# Fitting a minibinder to an archaeal PsbP domain

A tyrosine sits on one of the target's strands, in a site that mixes greasy side chains with charged ones. The target is a PsbP C-terminal domain-containing protein from Candidatus Bathyarchaeota archaeon, and the binder is a helical miniprotein of 69 residues.

Target sequence: MFETLKIHGIEIKYPEEWVIHPIIKLERLRGELGFSLNKQDATPKLILSWKPLDQSKRKYGSAEEQAEATIKIMQKDGSLKSLEVVTHEKIEINGHNAVLYNIKVTLYKPALIMIKPKFIVKTVKFAMLFCEESDRSITIYSETEESDEKKDLFKEILSSLICHQPKTLNI

Starting binder: MTDEEKIEKLYEELLELLKRYNIKVNEKTKAIVRDYIERLGPDVVSDDPFDAFPAFMILRMYLRELAKQ

Modelled complex:
Amino acid sequence: MFETLKIHGIEIKYPEEWVIHPIIKLERLRGELGFSLNKQDATPKLILSWKPLDQSKRKYGSAEEQAEATIKIMQKDGSLKSLEVVTHEKIEINGHNAVLYNIKVTLYKPALIMIKPKFIVKTVKFAMLFCEESDRSITIYSETEESDEKKDLFKEILSSLICHQPKTLNI
Amino acid sequence: MTDEEKIEKLYEELLELLKRYNIKVNEKTKAIVRDYIERLGPDVVSDDPFDAFPAFMILRMYLRELAKQ
């Protein structure tokens, strides 16, 4: 069963059993929310983030360019053993062009002294889109340990995203 | 603002982000955040520490795993 989050003209459906918590102050042009199974989960099931579109456009001509730059930054991270792009696709979400990446990352497990390397494998899915109508750059992502063996819940949630309300809406 | 001032502002704001994720802020985690910012280089110097937000995914995963210890 899905519930609907509505905030600043953004709407997204999520499983009703999930708990939502703000990660930063939630403003019209800037915000970040975590969705988790409990109130103190250090590994949220999903993060919804938005920022002013002009901040993205200072560096990137498109959401695709922003996503490509994001991958390159991840690949430079010293905590990363490897990154594999499993799939990369252009999709449409309720009238907006978006880019969707499914990546597999292998991290060195954190430790003060690394006598014997240990690794954590995570699947990361993220999507990015620019919404001209609301002047926002929107990112949705999730992470999980190793294989994602269930239904593609991420794509189902992602397809529910509404990034702006019609202009005629009186606010 | 100079690049050095922007980097220091980003550092402070990342420490606040860690607190919001209930990740302990101590000398070890501070050093990890410093090292992370140095590796990002010019791409982190901005008016908004979340300008590189998708790039923080690796840092978030790493610090969360560290906090579990």

That tyrosine is the target's Y141. Each round makes replacements in the binder and compares the result with the running best, initially the starting design. All structures and outcomes here are computed, and none is measured in the lab.

## The binder's edges and central loop

Q: In round 1, would R20Q together with Q69V loosen the binder's grip?

A: No, the predicted grip stays about the same. Originally, R20 in helix 1 lies against the target's I23 and hydrogen-bonds to its backbone, and the terminal Q69 does likewise with the target's P110. The variant's pose is too uncertain to say what the new side chains do.

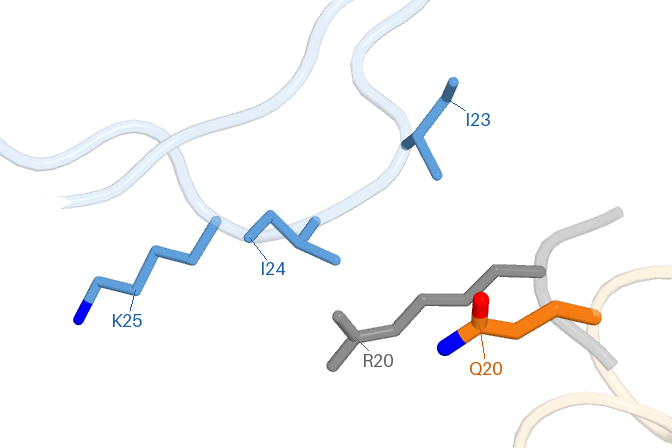
R20Q near the target's I23, I24 and K25, with the old side chain gray, the new one orange and target residues blue. Throughout, dashed lines are the polar contacts of just the one model drawn; a bond that most other predictions lack is treated as absent in the text.

Q: Does A52I, in round 2, hurt or help binding?

A: Neither, by prediction. Position 52 lies in the loop before helix 3, and neither alanine nor the bulkier isoleucine keeps a steady contact with the target.

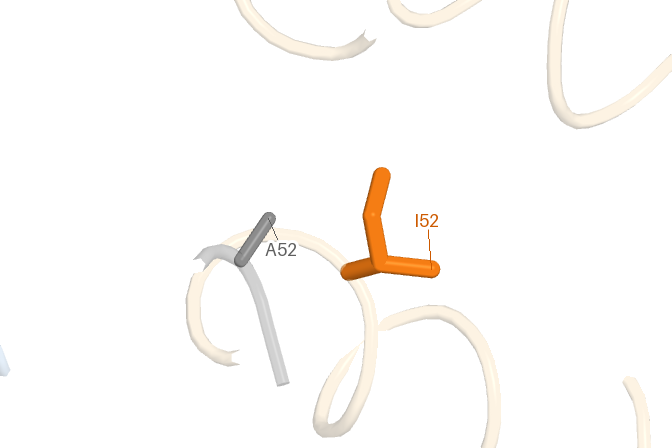
A52I, with no target residue near enough to draw.

Q: Is round 3's pair, L17Y and Q69Y, worth synthesizing for tighter binding?

A: Probably not, as predicted binding looks unchanged. In helix 1, L17 only grazes the target's I23, whereas Y17 rests on both I23 and I24. Y69, however, gives up the hydrogen bond and packing with the target's P110 and just brushes K109. Gain and loss may cancel, or both may matter little.

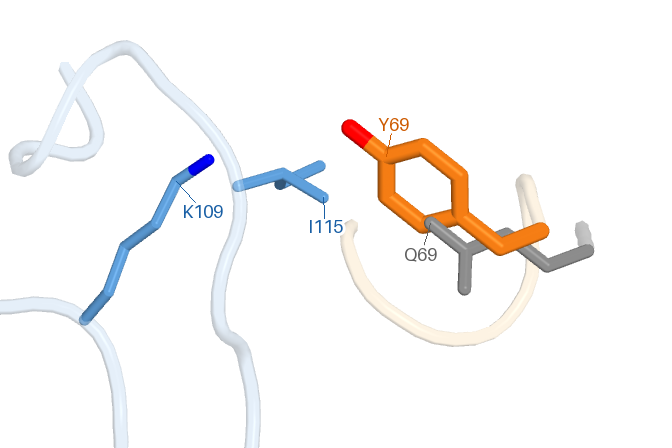
Q69Y near the target's K109 and I115, with the old binder laid onto the new pose.

Q: Would R20Q alone, in round 4, cost the binder some grip?

A: No, the modelled grip is about the same. Glutamine keeps the hydrogen bond to the backbone of the target's I23 but no longer packs against that residue. Arginine's charge and length seem dispensable here.

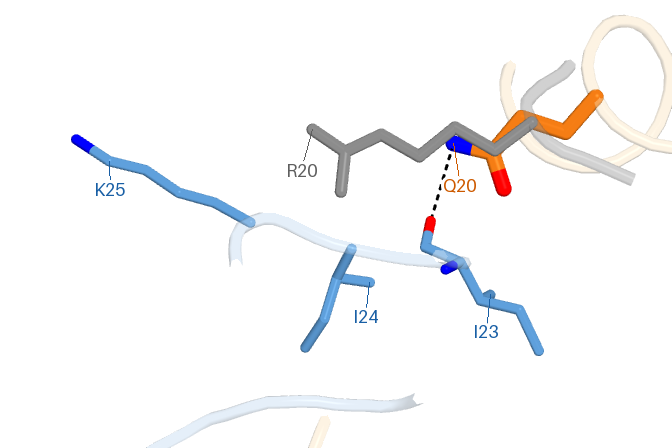
R20Q beside the target's I23, I24 and K25.

Q: Does round 5's R20A help or hurt?

A: Neither, in the prediction. Alanine loses both the packing and the hydrogen bond to the target's I23, which suggests that even the bond contributes little. The starting design remains the running best.

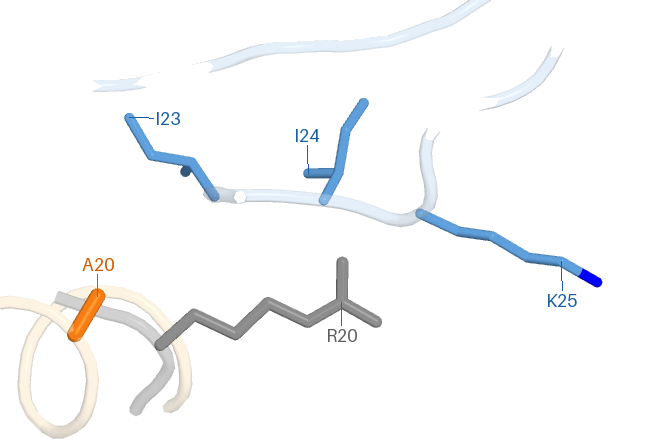
R20A beside the target's I23, I24 and K25.

## The strand face and its borders

Q: Is M57S, in round 6, worth making for tighter binding?

A: Yes, very likely: predicted binding improves greatly. M57, in helix 3, presses on the target's M74, V124 and Y141. Serine touches only Y141, while the binder's F53 gains the target's I47. Methionine may simply be too bulky, with a small side chain letting the helix and loop seat better. M57S enters the running best.

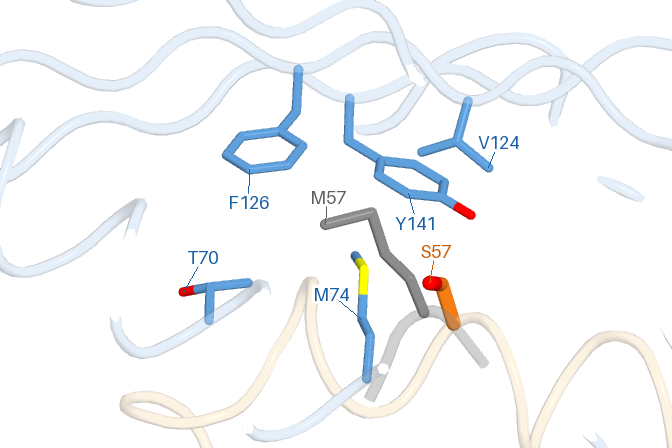
M57S among the target's T70, M74, V124, F126 and Y141.

Q: Would the binder lose grip with round 7's F50D?

A: Yes, its grip is predicted to loosen. The loop residue F50 lies against the target's I24, whereas aspartate forms a salt bridge with the target's R30. The pose shifts, and the binder's Y21 loses its hold on the target's E32 and I47. A charge pair appears to be a poor substitute for the ring's broad surface.

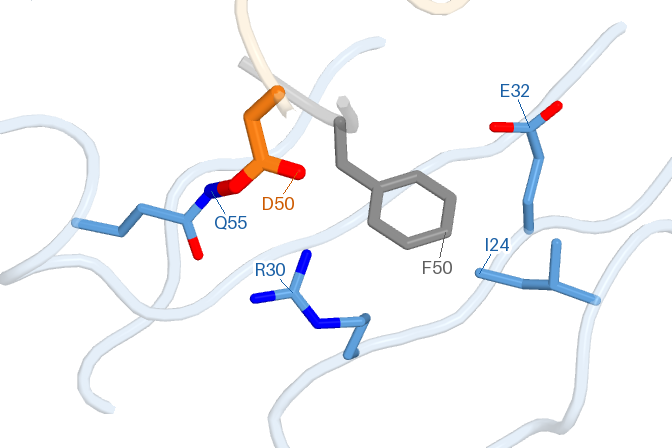
F50D near the target's I24, R30, E32 and Q55.

Q: Do L40I and R64V, together in round 8, hurt or help?

A: They help, according to the prediction. In helix 2, L40 touches the target's I73 and K76, while isoleucine keeps only I73. In helix 3, R64 hydrogen-bonds to the target's T43 and pairs with E143, while valine just rests on the target's A42.

Those polar contacts seem expendable, perhaps because they compete with water. Neither replacement can be credited alone, and both are carried forward.

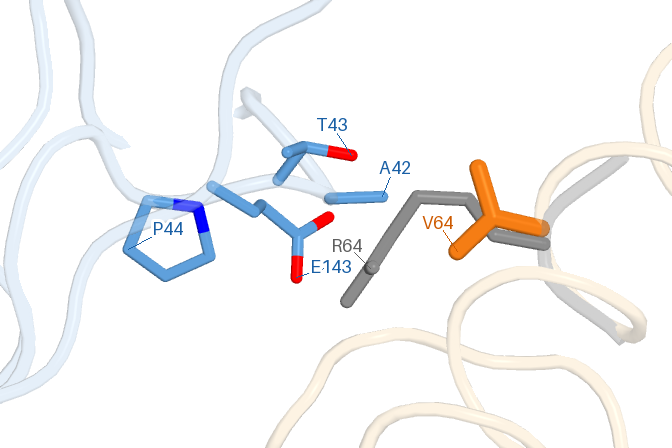
R64V near the target's A42, T43, P44 and E143.

Q: On this running best, is A52I worth synthesizing in round 9?

A: Yes, likely worth it, since predicted binding improves. Position 52 still has no steady target contact, but its neighbours gain some. F50 now leans on the target's R30 and makes a backbone hydrogen bond to K51, and the binder's D51 pairs with the target's K59.

Isoleucine may be shaping the loop. Since it made no difference in round 2, its value seems to depend on the intervening changes. A52I is kept.

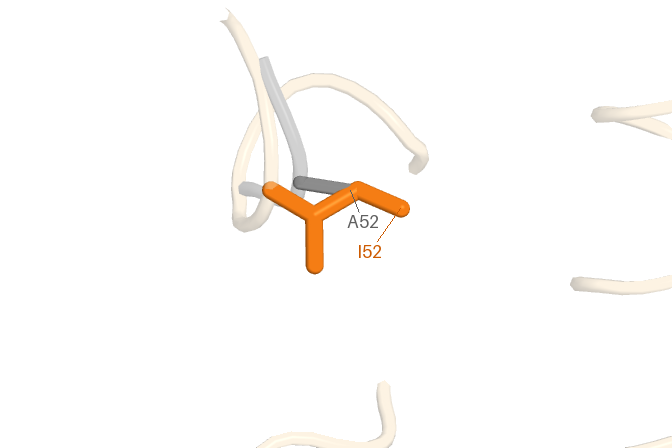
A52I, with no target residue within drawing range.

## Along helices 2 and 3

Q: Would round 10's L66Y weaken the grip?

A: Yes, the modelled grip loosens. L66, late in helix 3, sits on the target's P110, and tyrosine reaches L112 as well. Farther away, however, F50 loses its backbone bond to the target's K51, and the binder's P54 loses the target's F126. The larger ring may nudge the binder out of its seat.

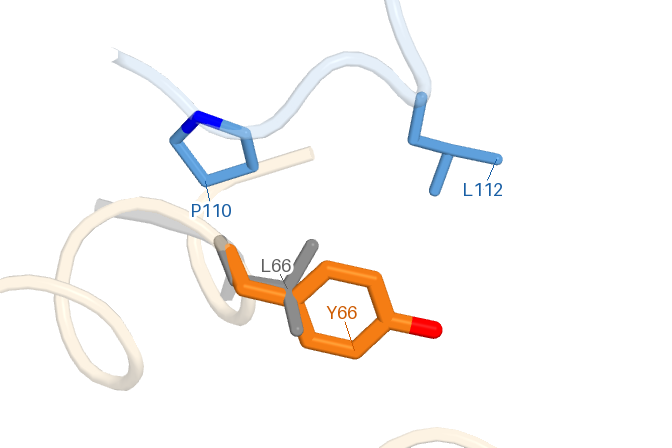
L66Y against the target's P110 and L112.

Q: Does T29V hurt or help in round 11?

A: It helps predicted binding. Neither side chain at this helix 2 position holds a steady target contact, though the binder's Y21 gains packing on the target's E32, and its D51 on the target's Q55. Swapping a hydroxyl for a methyl might steady the binder's fold, but the contacts do not establish a cause. T29V joins the running best.

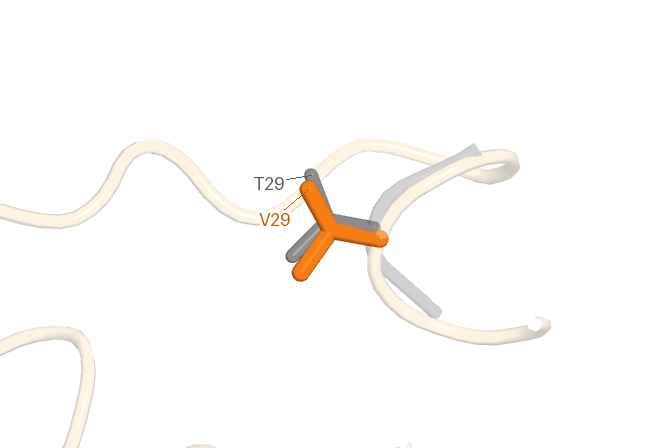
T29V, with no target residue close enough to show.

Q: Is round 12's P54L worth synthesizing?

A: No, it is predicted to bind far worse. P54, at the start of helix 3, nestles among the target's T70, F126, M128, T139 and Y141. Leucine keeps only T70 and Y141. Proline's compact ring probably fits this hollow while also fixing the backbone where the helix begins, and a longer, flexible side chain would do neither.

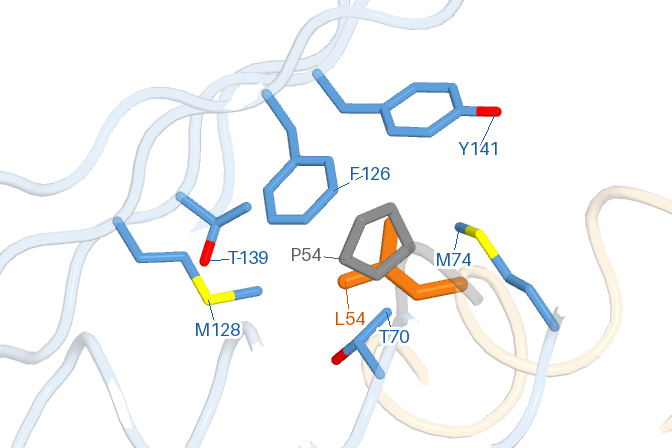
P54L among the target's T70, M74, F126, M128, T139 and Y141.

## Around the perimeter

Q: Would V45A with F50V, in round 13, loosen the grip?

A: Yes, a looser grip is predicted. The loop's V45 only skims the target's K59, and alanine makes no steady contact. F50 by now spreads across the target's I24, R30, G31, E32, W50 and K51, whereas valine hardly reaches R30. Losing the ring is the likelier cause, in line with round 7, though the pair is not separated.

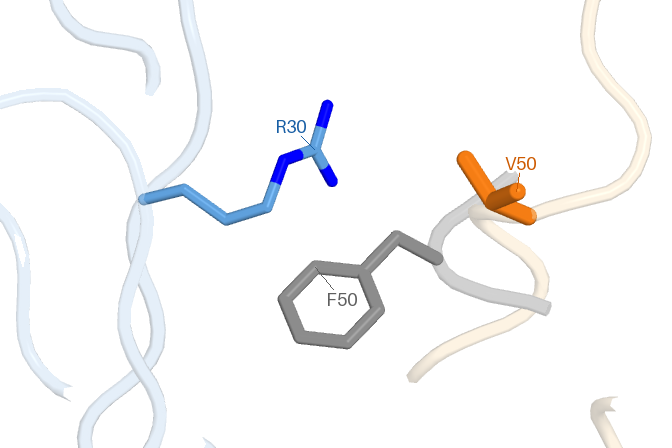
F50V near the target's R30, with the old binder laid onto the new pose.

Q: Does round 14's D43E help or hurt?

A: It hurts, by prediction. The binder's D43, in helix 2, both lies against the target's K76 and forms a salt bridge with it. Glutamate keeps the bridge but loses the packing, and F50 slips off the target's G31 and K51. The shorter acid seems to suit the spacing better.

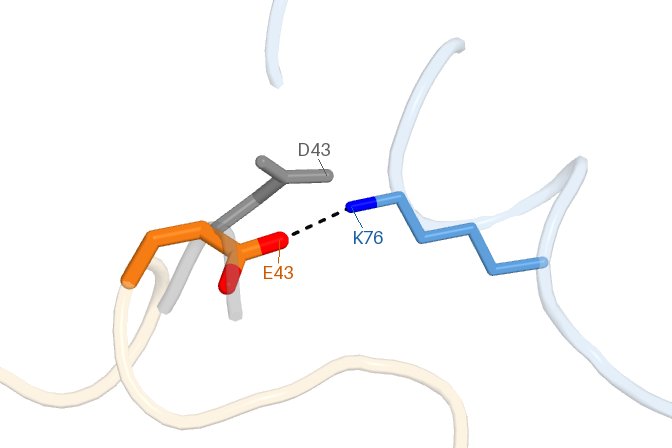
D43E facing the target's K76.

Q: Is Y21L, in round 15, worth making?

A: No, it is expected to bind far worse. Y21, in helix 1, contacts the target's I23, E32, P44 and I47, and hydrogen-bonds to E32. Leucine has neither the reach nor the hydroxyl, and only grazes the target's D41, A42 and P44. The binder's F50 and F53 also lose E32, suggesting that these aromatics support one another.

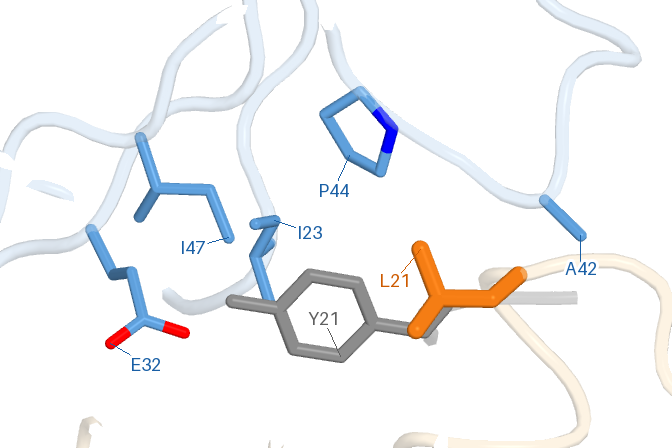
Y21L near the target's I23, E32, A42, P44 and I47.

Q: Would the binder lose grip with L66I in round 16?

A: Yes, its predicted grip loosens. Isoleucine touches the target's P110 just as leucine does, so local contacts do not explain the result. Distant ones fade, including Y21 on the target's E32 and F50 on its G31. As with tyrosine, a different shape here may disturb the overall seating.

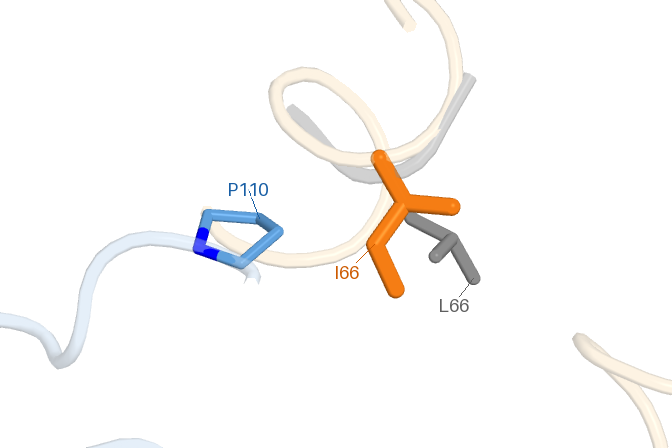
L66I against the target's P110.

## What this target wants

The overall best comes from round 11 and carries T29V, L40I, A52I, M57S and R64V. It is predicted to bind far better than the start, with a confidently modelled interface.

Final binder: MTDEEKIEKLYEELLELLKRYNIKVNEKVKAIVRDYIERIGPDVVSDDPFDIFPAFSILRMYLVELAKQ

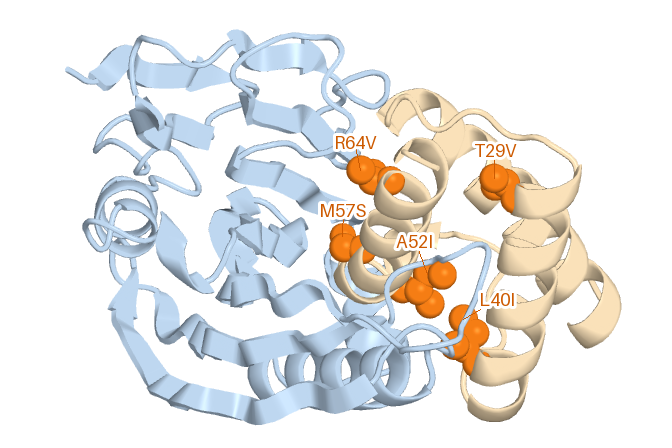
The final complex, with the target pale blue, the binder pale orange and side chains that differ from the start as orange spheres.

The predictions favor aromatics around the target's E32: a hydrogen-bonding tyrosine at binder position 21 and phenylalanine at 50, alongside F53, which is never varied. Facing the target's Y141, they favor compact side chains, with proline at 54 and serine at 57.

Toward the edges, they prefer aspartate at binder position 43 against the target's K76, and leucine at 66 against its P110. Isoleucine at 40 and valine at 64 are favored as a pair. V29 and, in the later background, I52 help without steady target contact, while position 20 looks tolerant in the starting design.

The predictions disfavor bulk at 54 or 57, loss of the rings at 21 or 50, a longer acid at 43, and tyrosine or isoleucine at 66. On this target, a side chain's fit appears to matter more than how much it touches.